# Tuning a minibinder against the GTPase Era

The target is the Era-type G domain of the GTPase Era from Buchnera aphidicola subsp. Schizaphis graminum.

Target sequence: YCGYIAIVGKPNVGKSTLINEIIENEISITSKKKNTTQKNILGIKTKQLHQFIYVDTPGIYLNNEKDDSFKIIKSSILILFIVDRTVWKTDDEIVLNKIKKNKIPIICVINKIDKILDKSIILPHINFLLKKINPIEIIPISAKKRENIVLLENLIYPYLPN

Starting minibinder: NEEAKEAKREIERIAEESGKFRLIVILEILDDFKDGPPEKFKKAVEEFKDAANILGVPVEKAVNRYEKAVLN

In silico complex, binder last:
């Protein structure tokens, strides 16, 4: 059994760092790309008999109609919408409106929480994102510090097909 | 403070029973305010209650006990 997980996020939000930490969380991980049309694969994690295929969608933010990002999203079982701390701008709004039309479950991941100096802004921002995105889960993490990575994986695991 | 710890555990238990484990992560963010200015802690408590309400987790009574125990 395998499932595609679409990774949505601005450049430098920490997508590669997050996926690398998820992959390195277990010893027996295959990340090699094979002869495939899916050139945006960030990584593959195998757990028991299940494969999690994490696929980048850079064309979503770049508004590049030639990119296959929308096809990737439509074939995904889950979307990881990764945001940088408390940053939310117009391009995030546009991207959100594009992906919400697909009715695919969204987990909102707030990365880089270790870099927030004034933590009083985190809780209001969580409430903002909950109302804006209406995600099935929202989780603050630090991929660099490996904070809450195991919890994030546990949120993802139930969505794999049997 | 044992009363605050017990109230926090009750919040965690309710979140687990509701299947909303992410609320436990958000609770740790709230807990970081307990040693800071009381007014910031009170605001953080209200934000946490709002998040729990959006998520449909009935923790308000336990959160009120947590807040009281921390501020005392």
């Amino acid at each position: 059994y395998c499932g595609y997980i679409a990774i949505v996020g601005k450049p430098n939000v920490g997508k590669s760092t997050l996926i690398n930490e998820i992959i390195e969380n277990e010893i027996s991980i295959t990340s090699k790309k094979k002869n495939t049309t899916q050139k945006n694969i960030l990584g593959i994690k195998t757990k028991q008999l299940h494969q999690f295929i994490y696929v980048d969608t850079p064309g979503i933010y770049l508004n590049n109609e030639k990119d296959d990002s929308f096809k990737i999203i439509k074939s995904s079982i889950l979307i990881l919408f990764i945001v940088d701390r408390t940053v939310w701008k117009t391009d995030d709004e546009i991207v959100l409106n594009k992906i919400k039309k697909n009715k695919i479950p969204i987990i909102c991941v707030i990365n880089k929480i270790d870099k927030i100096l004034d933590k009083s802004i985190i809780l209001p921002h969580i409430n903002f994102l909950l109302k804006k995105i209406n995600p099935i889960e929202i989780i603050p993490i630090s991929a660099k510090k490996r904070e809450n990575i195991v919890l994030l994986e546990n949120l993802i695991y139930p969505y794999l097909p049997n | 403070n044992e009363e605050a710890k017990e109230a926090k555990r009750e919040i965690e238990r309710i979140a687990e029973e509701s299947g909303k484990f992410r609320l436990i992560v958000i609770l740790e963010i709230l807990d970081d305010f307990k040693d800071g200015p009381p007014e910031k802690f009170k605001k953080a408590v209200e934000e946490f209650k709002d998040a729990a309400n959006i998520l449909g987790v009935p923790v308000e009574k336990a959160v009120n006990r947590y807040e009281k125990a921390v501020l005392n």

All structures and binding outcomes here are computed predictions, not measurements.

## 1. E47R + D50E

This mutant is predicted to be neutral. On the binder's third helix, R47 keeps glutamate's packing on target L123 and P124 and its backbone hydrogen bond to N127, but loses the side-chain bond. The longer E50 reaches target N127 and forms a salt bridge with K131. Gains and losses may cancel, and the start remains the current lead.

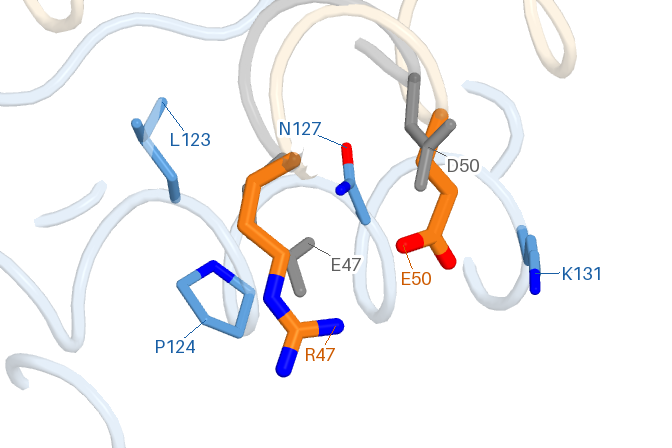
E47R + D50E beside target L123, P124, N127 and K131, with old side chains gray, new ones orange and target residues blue. These views use one predicted model apiece and draw its polar contacts as dashes; the discussion ignores those that don't recur across predictions.

## 2. E28Y + L55M

The pair is predicted to bind worse and is dropped. Binder E28, on the second helix, has no stable target contact, while L55, on the third, only grazes target L130. The mutant cannot be placed reliably on the target, so contacts do not explain the loss.

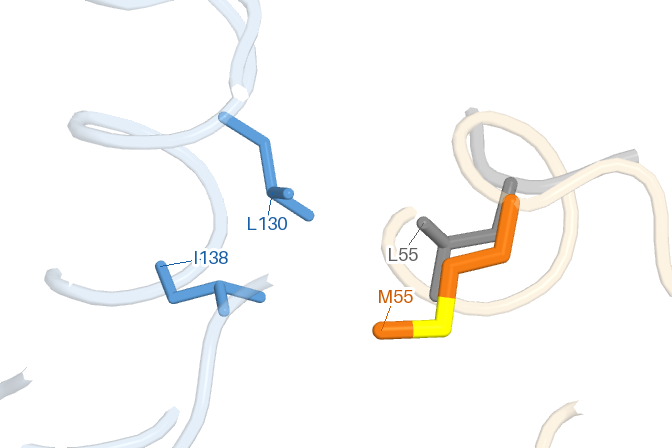
L55M beside target L130 and I138.

## 3. R22Y + I54K

A large predicted gain makes this the current lead. On the second helix, Y22 trades arginine's salt bridge with target E137 for a hydrogen bond, and extends its packing to I138, I139 and L155. An aromatic ring plausibly suits that largely nonpolar patch. On the third helix, K54 still rests on target L130, leaves K131 and hydrogen-bonds to N127. Either change could carry the benefit.

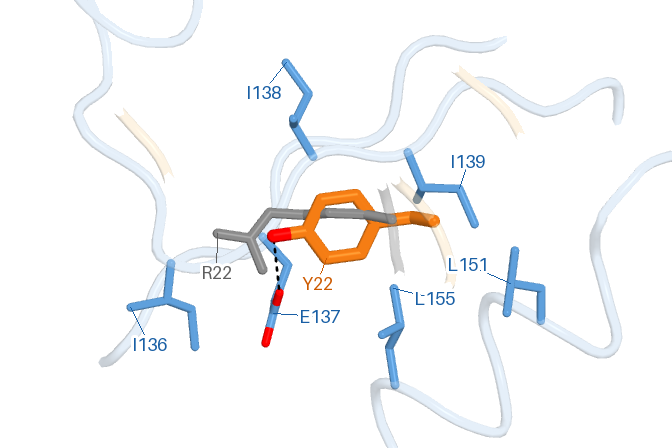
R22Y among target E137, I138, I139 and L155.

## 4. I26L + E47D

These changes are predicted to be deleterious and are not kept. Second-helix L26 retains isoleucine's contacts with target I126 and P140 and adds L123. The shorter D47 loses its side-chain hydrogen bond to target N127, as does binder K54. Weaker bonding around N127 may be the cost, though the leucine could also contribute.

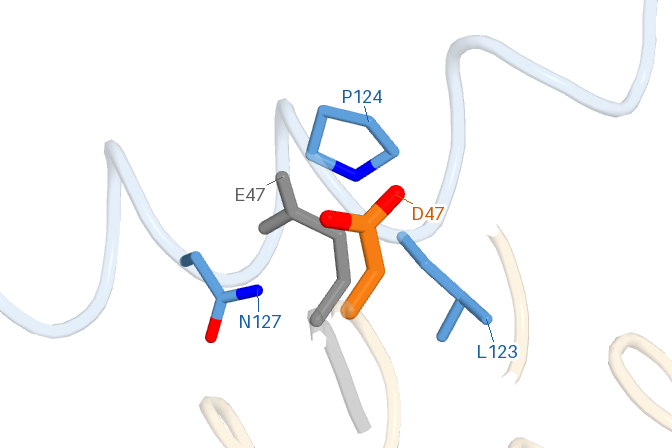
E47D near target L123, P124 and N127.

## 5. I26L + K54I

This mutant is far inferior by the score, so the current lead stays. It reshapes the side chain lying on target I126 and P140 and removes the amine that bonds to target N127. No dependable bound structure emerges. Both mutants containing I26L fare worse, which casts suspicion on it without isolating it.

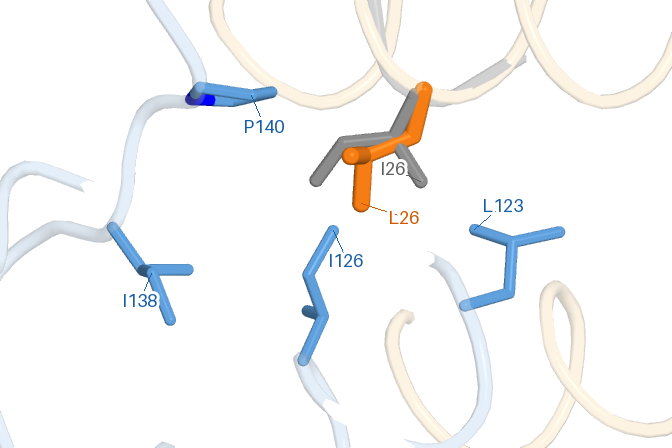
I26L among target L123, I126, I138 and P140.

## 6. E17K + E47K

The two charge reversals are predicted to destabilize the complex greatly, and both are discarded. Binder E17, on the first helix, has no lasting target contact, whereas E47 engages target L123, P124 and N127. The mutant's placement is uncertain. Positive charge at 47 is an incomplete explanation, since arginine is tolerated there in mutant 1.

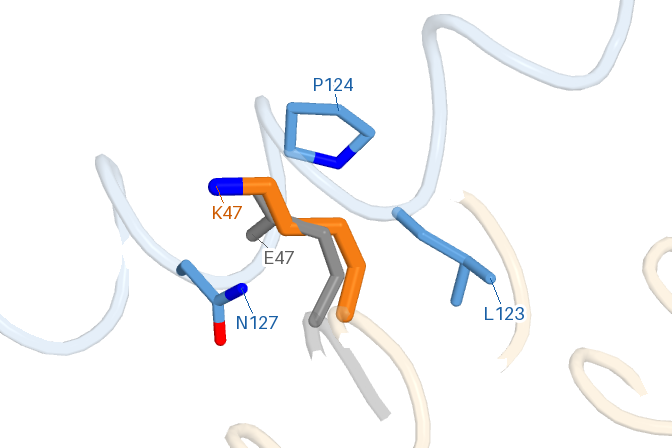
E47K next to target L123, P124 and N127.

## 7. I29D + E47L

The result is a large predicted loss, leaving the current lead unchanged. Second-helix I29 normally sits against target I122 and L123, where burying a charged aspartate would probably be costly. Leucine at 47 also cannot make glutamate's side-chain bond to target N127. Without a trustworthy model of this complex, both explanations remain inferences.

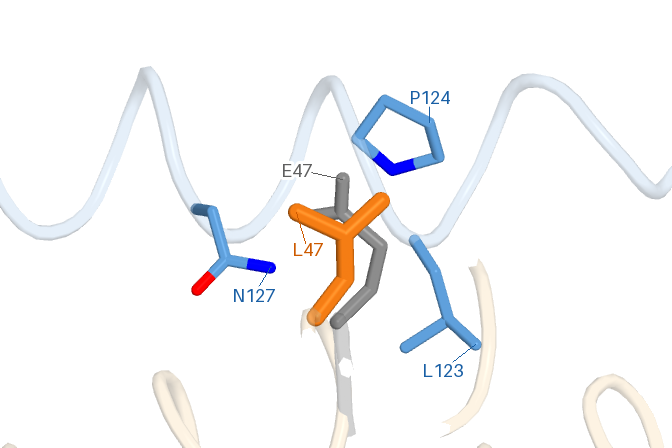
E47L facing target L123, P124 and N127.

## 8. Y22G + D50E

This mutant is predicted to bind far better and becomes the current lead. Glycine gives up tyrosine's hydrogen bond and packing, only skimming the target strand from E137 to P140. Yet binder V25 now reaches target I139, and binder I29 reaches target P140. E50 packs against target N127, which aspartate hardly touches, and binder K54 switches its hydrogen bond to that residue's backbone.

Removing the ring may let the second helix settle closer to the strand, even if tyrosine suits the site better than arginine. D50E also appears in a neutral mutant, which hints that glycine matters more, but its partner change differs there.

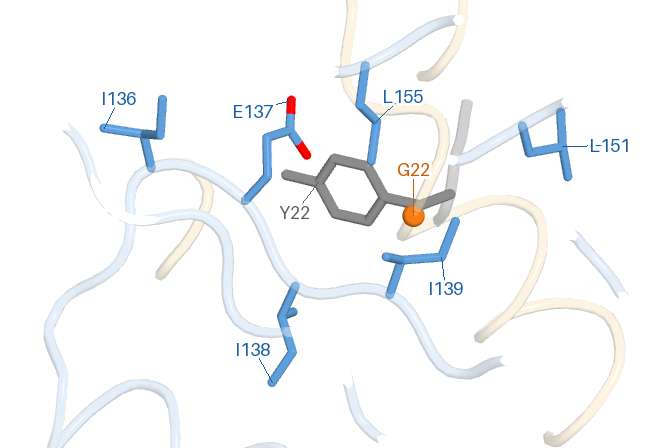
Y22G beside target E137, I138, I139 and L155.

## 9. K20I + I29A

The combination is predicted to be strongly deleterious and is set aside. Binder K20, in the loop before the second helix, bonds to the backbone of target I136 and forms a salt bridge with E137; isoleucine does neither. A29 gives up isoleucine's packing on target I122, L123 and P140. Either the polar or the hydrophobic loss could be responsible.

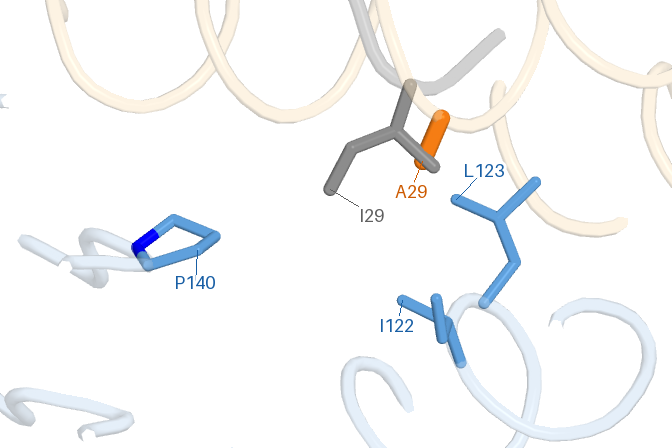
I29A opposite target I122, L123 and P140.

## 10. V25W + D32Y

These second-helix changes are inferior by the score, and neither is kept. W25 holds on to target P140 but exchanges I139 and N148 for I113 and I122, while binder F21 loses target N154 and L155. The bulky ring may displace the helix. Y32 lies against target K119 but cannot replace aspartate's salt bridge to it.

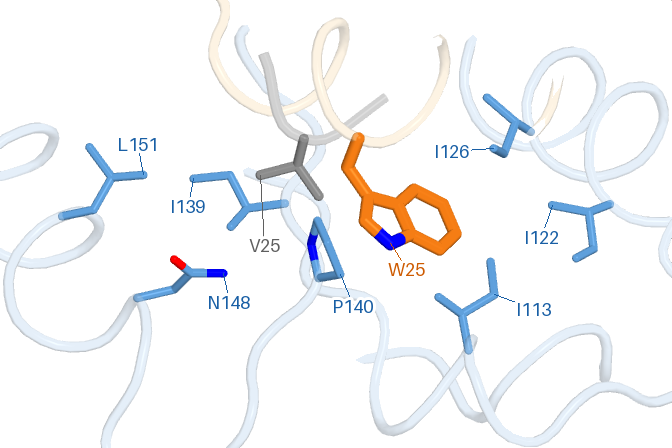
V25W among target I113, I122, I139, P140 and N148.

## 11. F21Y + V25T

Predicted binding is about the same, so the current lead stands. On the second helix, Y21 preserves the packing on target L151, N154 and L155, and T25 matches valine's contacts with target I139, P140 and N148. Similar shapes seem to make the added hydroxyls tolerable. Target E137 gains hydrogen bonds from the binder backbone at 21 and 22 but loses its salt bridge with binder K20.

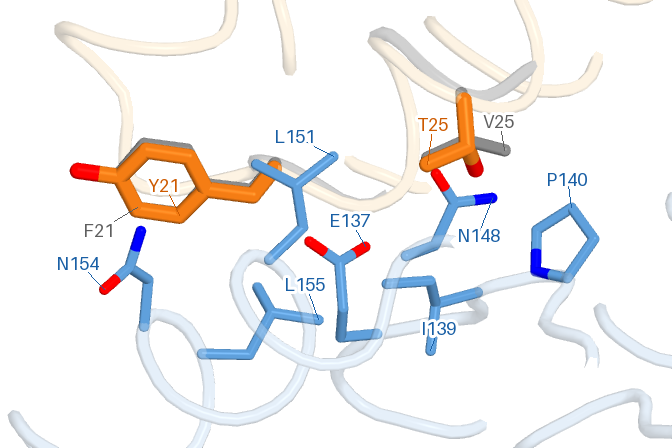
F21Y + V25T with target E137, P140, N148, L151 and L155.

## 12. K20H + V25L

This pair is predicted to be neutral and is not carried forward. H20 hydrogen-bonds to target E137, replacing lysine's salt bridge and its bond to the I136 backbone. L25 keeps target P140 and N148 while swapping I139 for L151. Both positions appear to accept modest substitutions that preserve similar contacts.

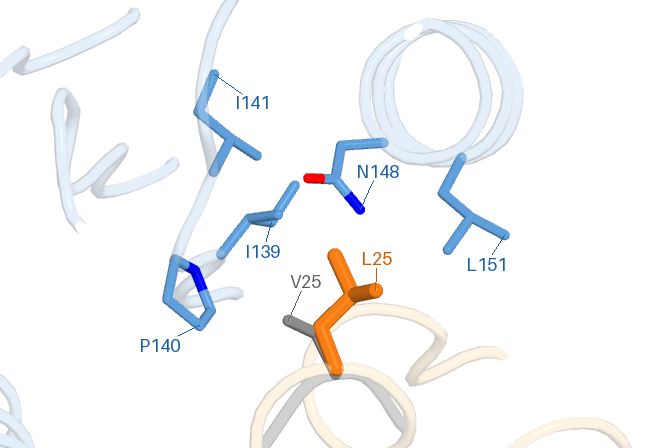
V25L near target I139, P140, N148 and L151.

## 13. F21L + V25A

Slightly superior by the score, this mutant becomes the current lead. L21 covers target L151, N154 and L155 as phenylalanine does, while A25 retains only P140. The binder backbone at 21 and 22 bonds to target E137 as the K20 salt bridge disappears, and binder K54 regains the side chain of target N127. Smaller residues may seat the helix more comfortably. The backbone bonds alone are unlikely to explain the gain, since neutral mutant 11 has them too.

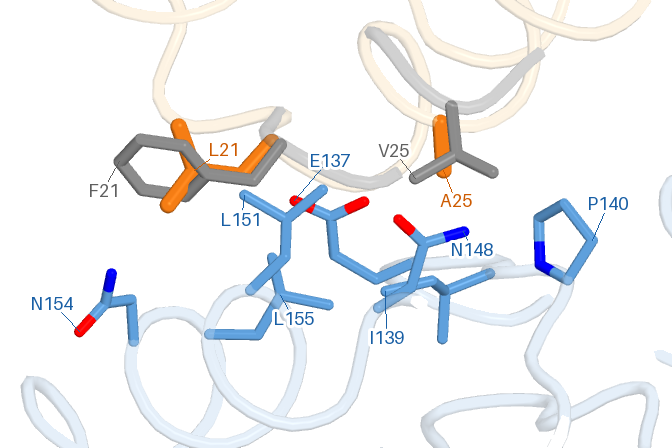
F21L + V25A with target E137, P140, L151, N154 and L155.

## 14. L21F + G22S

This mutant is predicted to bind worse and is dropped. S22 hydrogen-bonds to target E137 and the I138 backbone and touches I139. However, F21 only brushes target L151 and L155, and the binder's backbone bonds to E137 vanish. Phenylalanine packs well in earlier designs with G22 and V25, so serine may be shifting the helix, though its effect is not isolated.

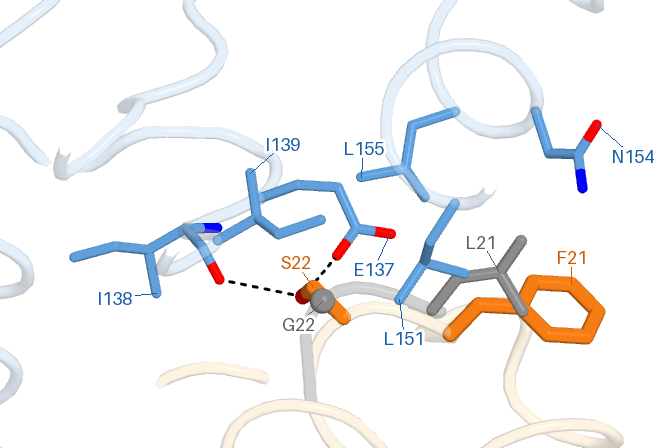
L21F + G22S beside target E137, I138, I139, L151 and L155.

## What this target wants

The best design overall is mutant 13, which is predicted to bind far better than the start and has a confidently modelled interface. It carries F21L + R22G + V25A + D50E + I54K.

Final sequence: NEEAKEAKREIERIAEESGKLGLIAILEILDDFKDGPPEKFKKAVEEFKEAANKLGVPVEKAVNRYEKAVLN

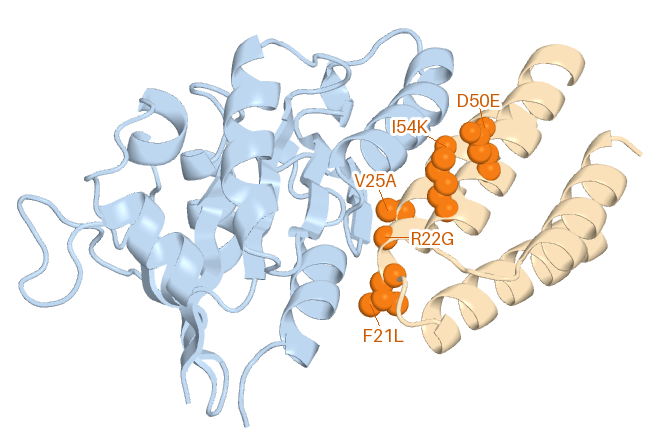
The final complex, with the target pale blue, the binder pale orange and side chains that differ from the start as orange spheres.

The predictions favor a second helix that is compact beside the target's E137–P140 strand: glycine at 22, a small residue such as alanine at 25, and leucine at 21 against target L151 and L155. Further along, binder I26 and I29 supply hydrophobic bulk for target I122, L123, I126 and P140. Binder D32 pairs with target K119, and binder F33 covers K119 and S120.

Elsewhere, they favor long polar side chains. Binder E47, E50 and K54 gather around target N127, with hydrophobic L55 resting on target L130 and I138. At binder position 20, lysine or histidine can engage target E137.

The changes to avoid are those that accompany predicted losses: tryptophan at 25, leucine at 26, a small or charged residue at 29, serine in place of G22, and loss of the D32 salt bridge. Aspartate, lysine and leucine at 47 are also suspect. Because every change is tested alongside another, these preferences are firmer for the combinations than for any single residue.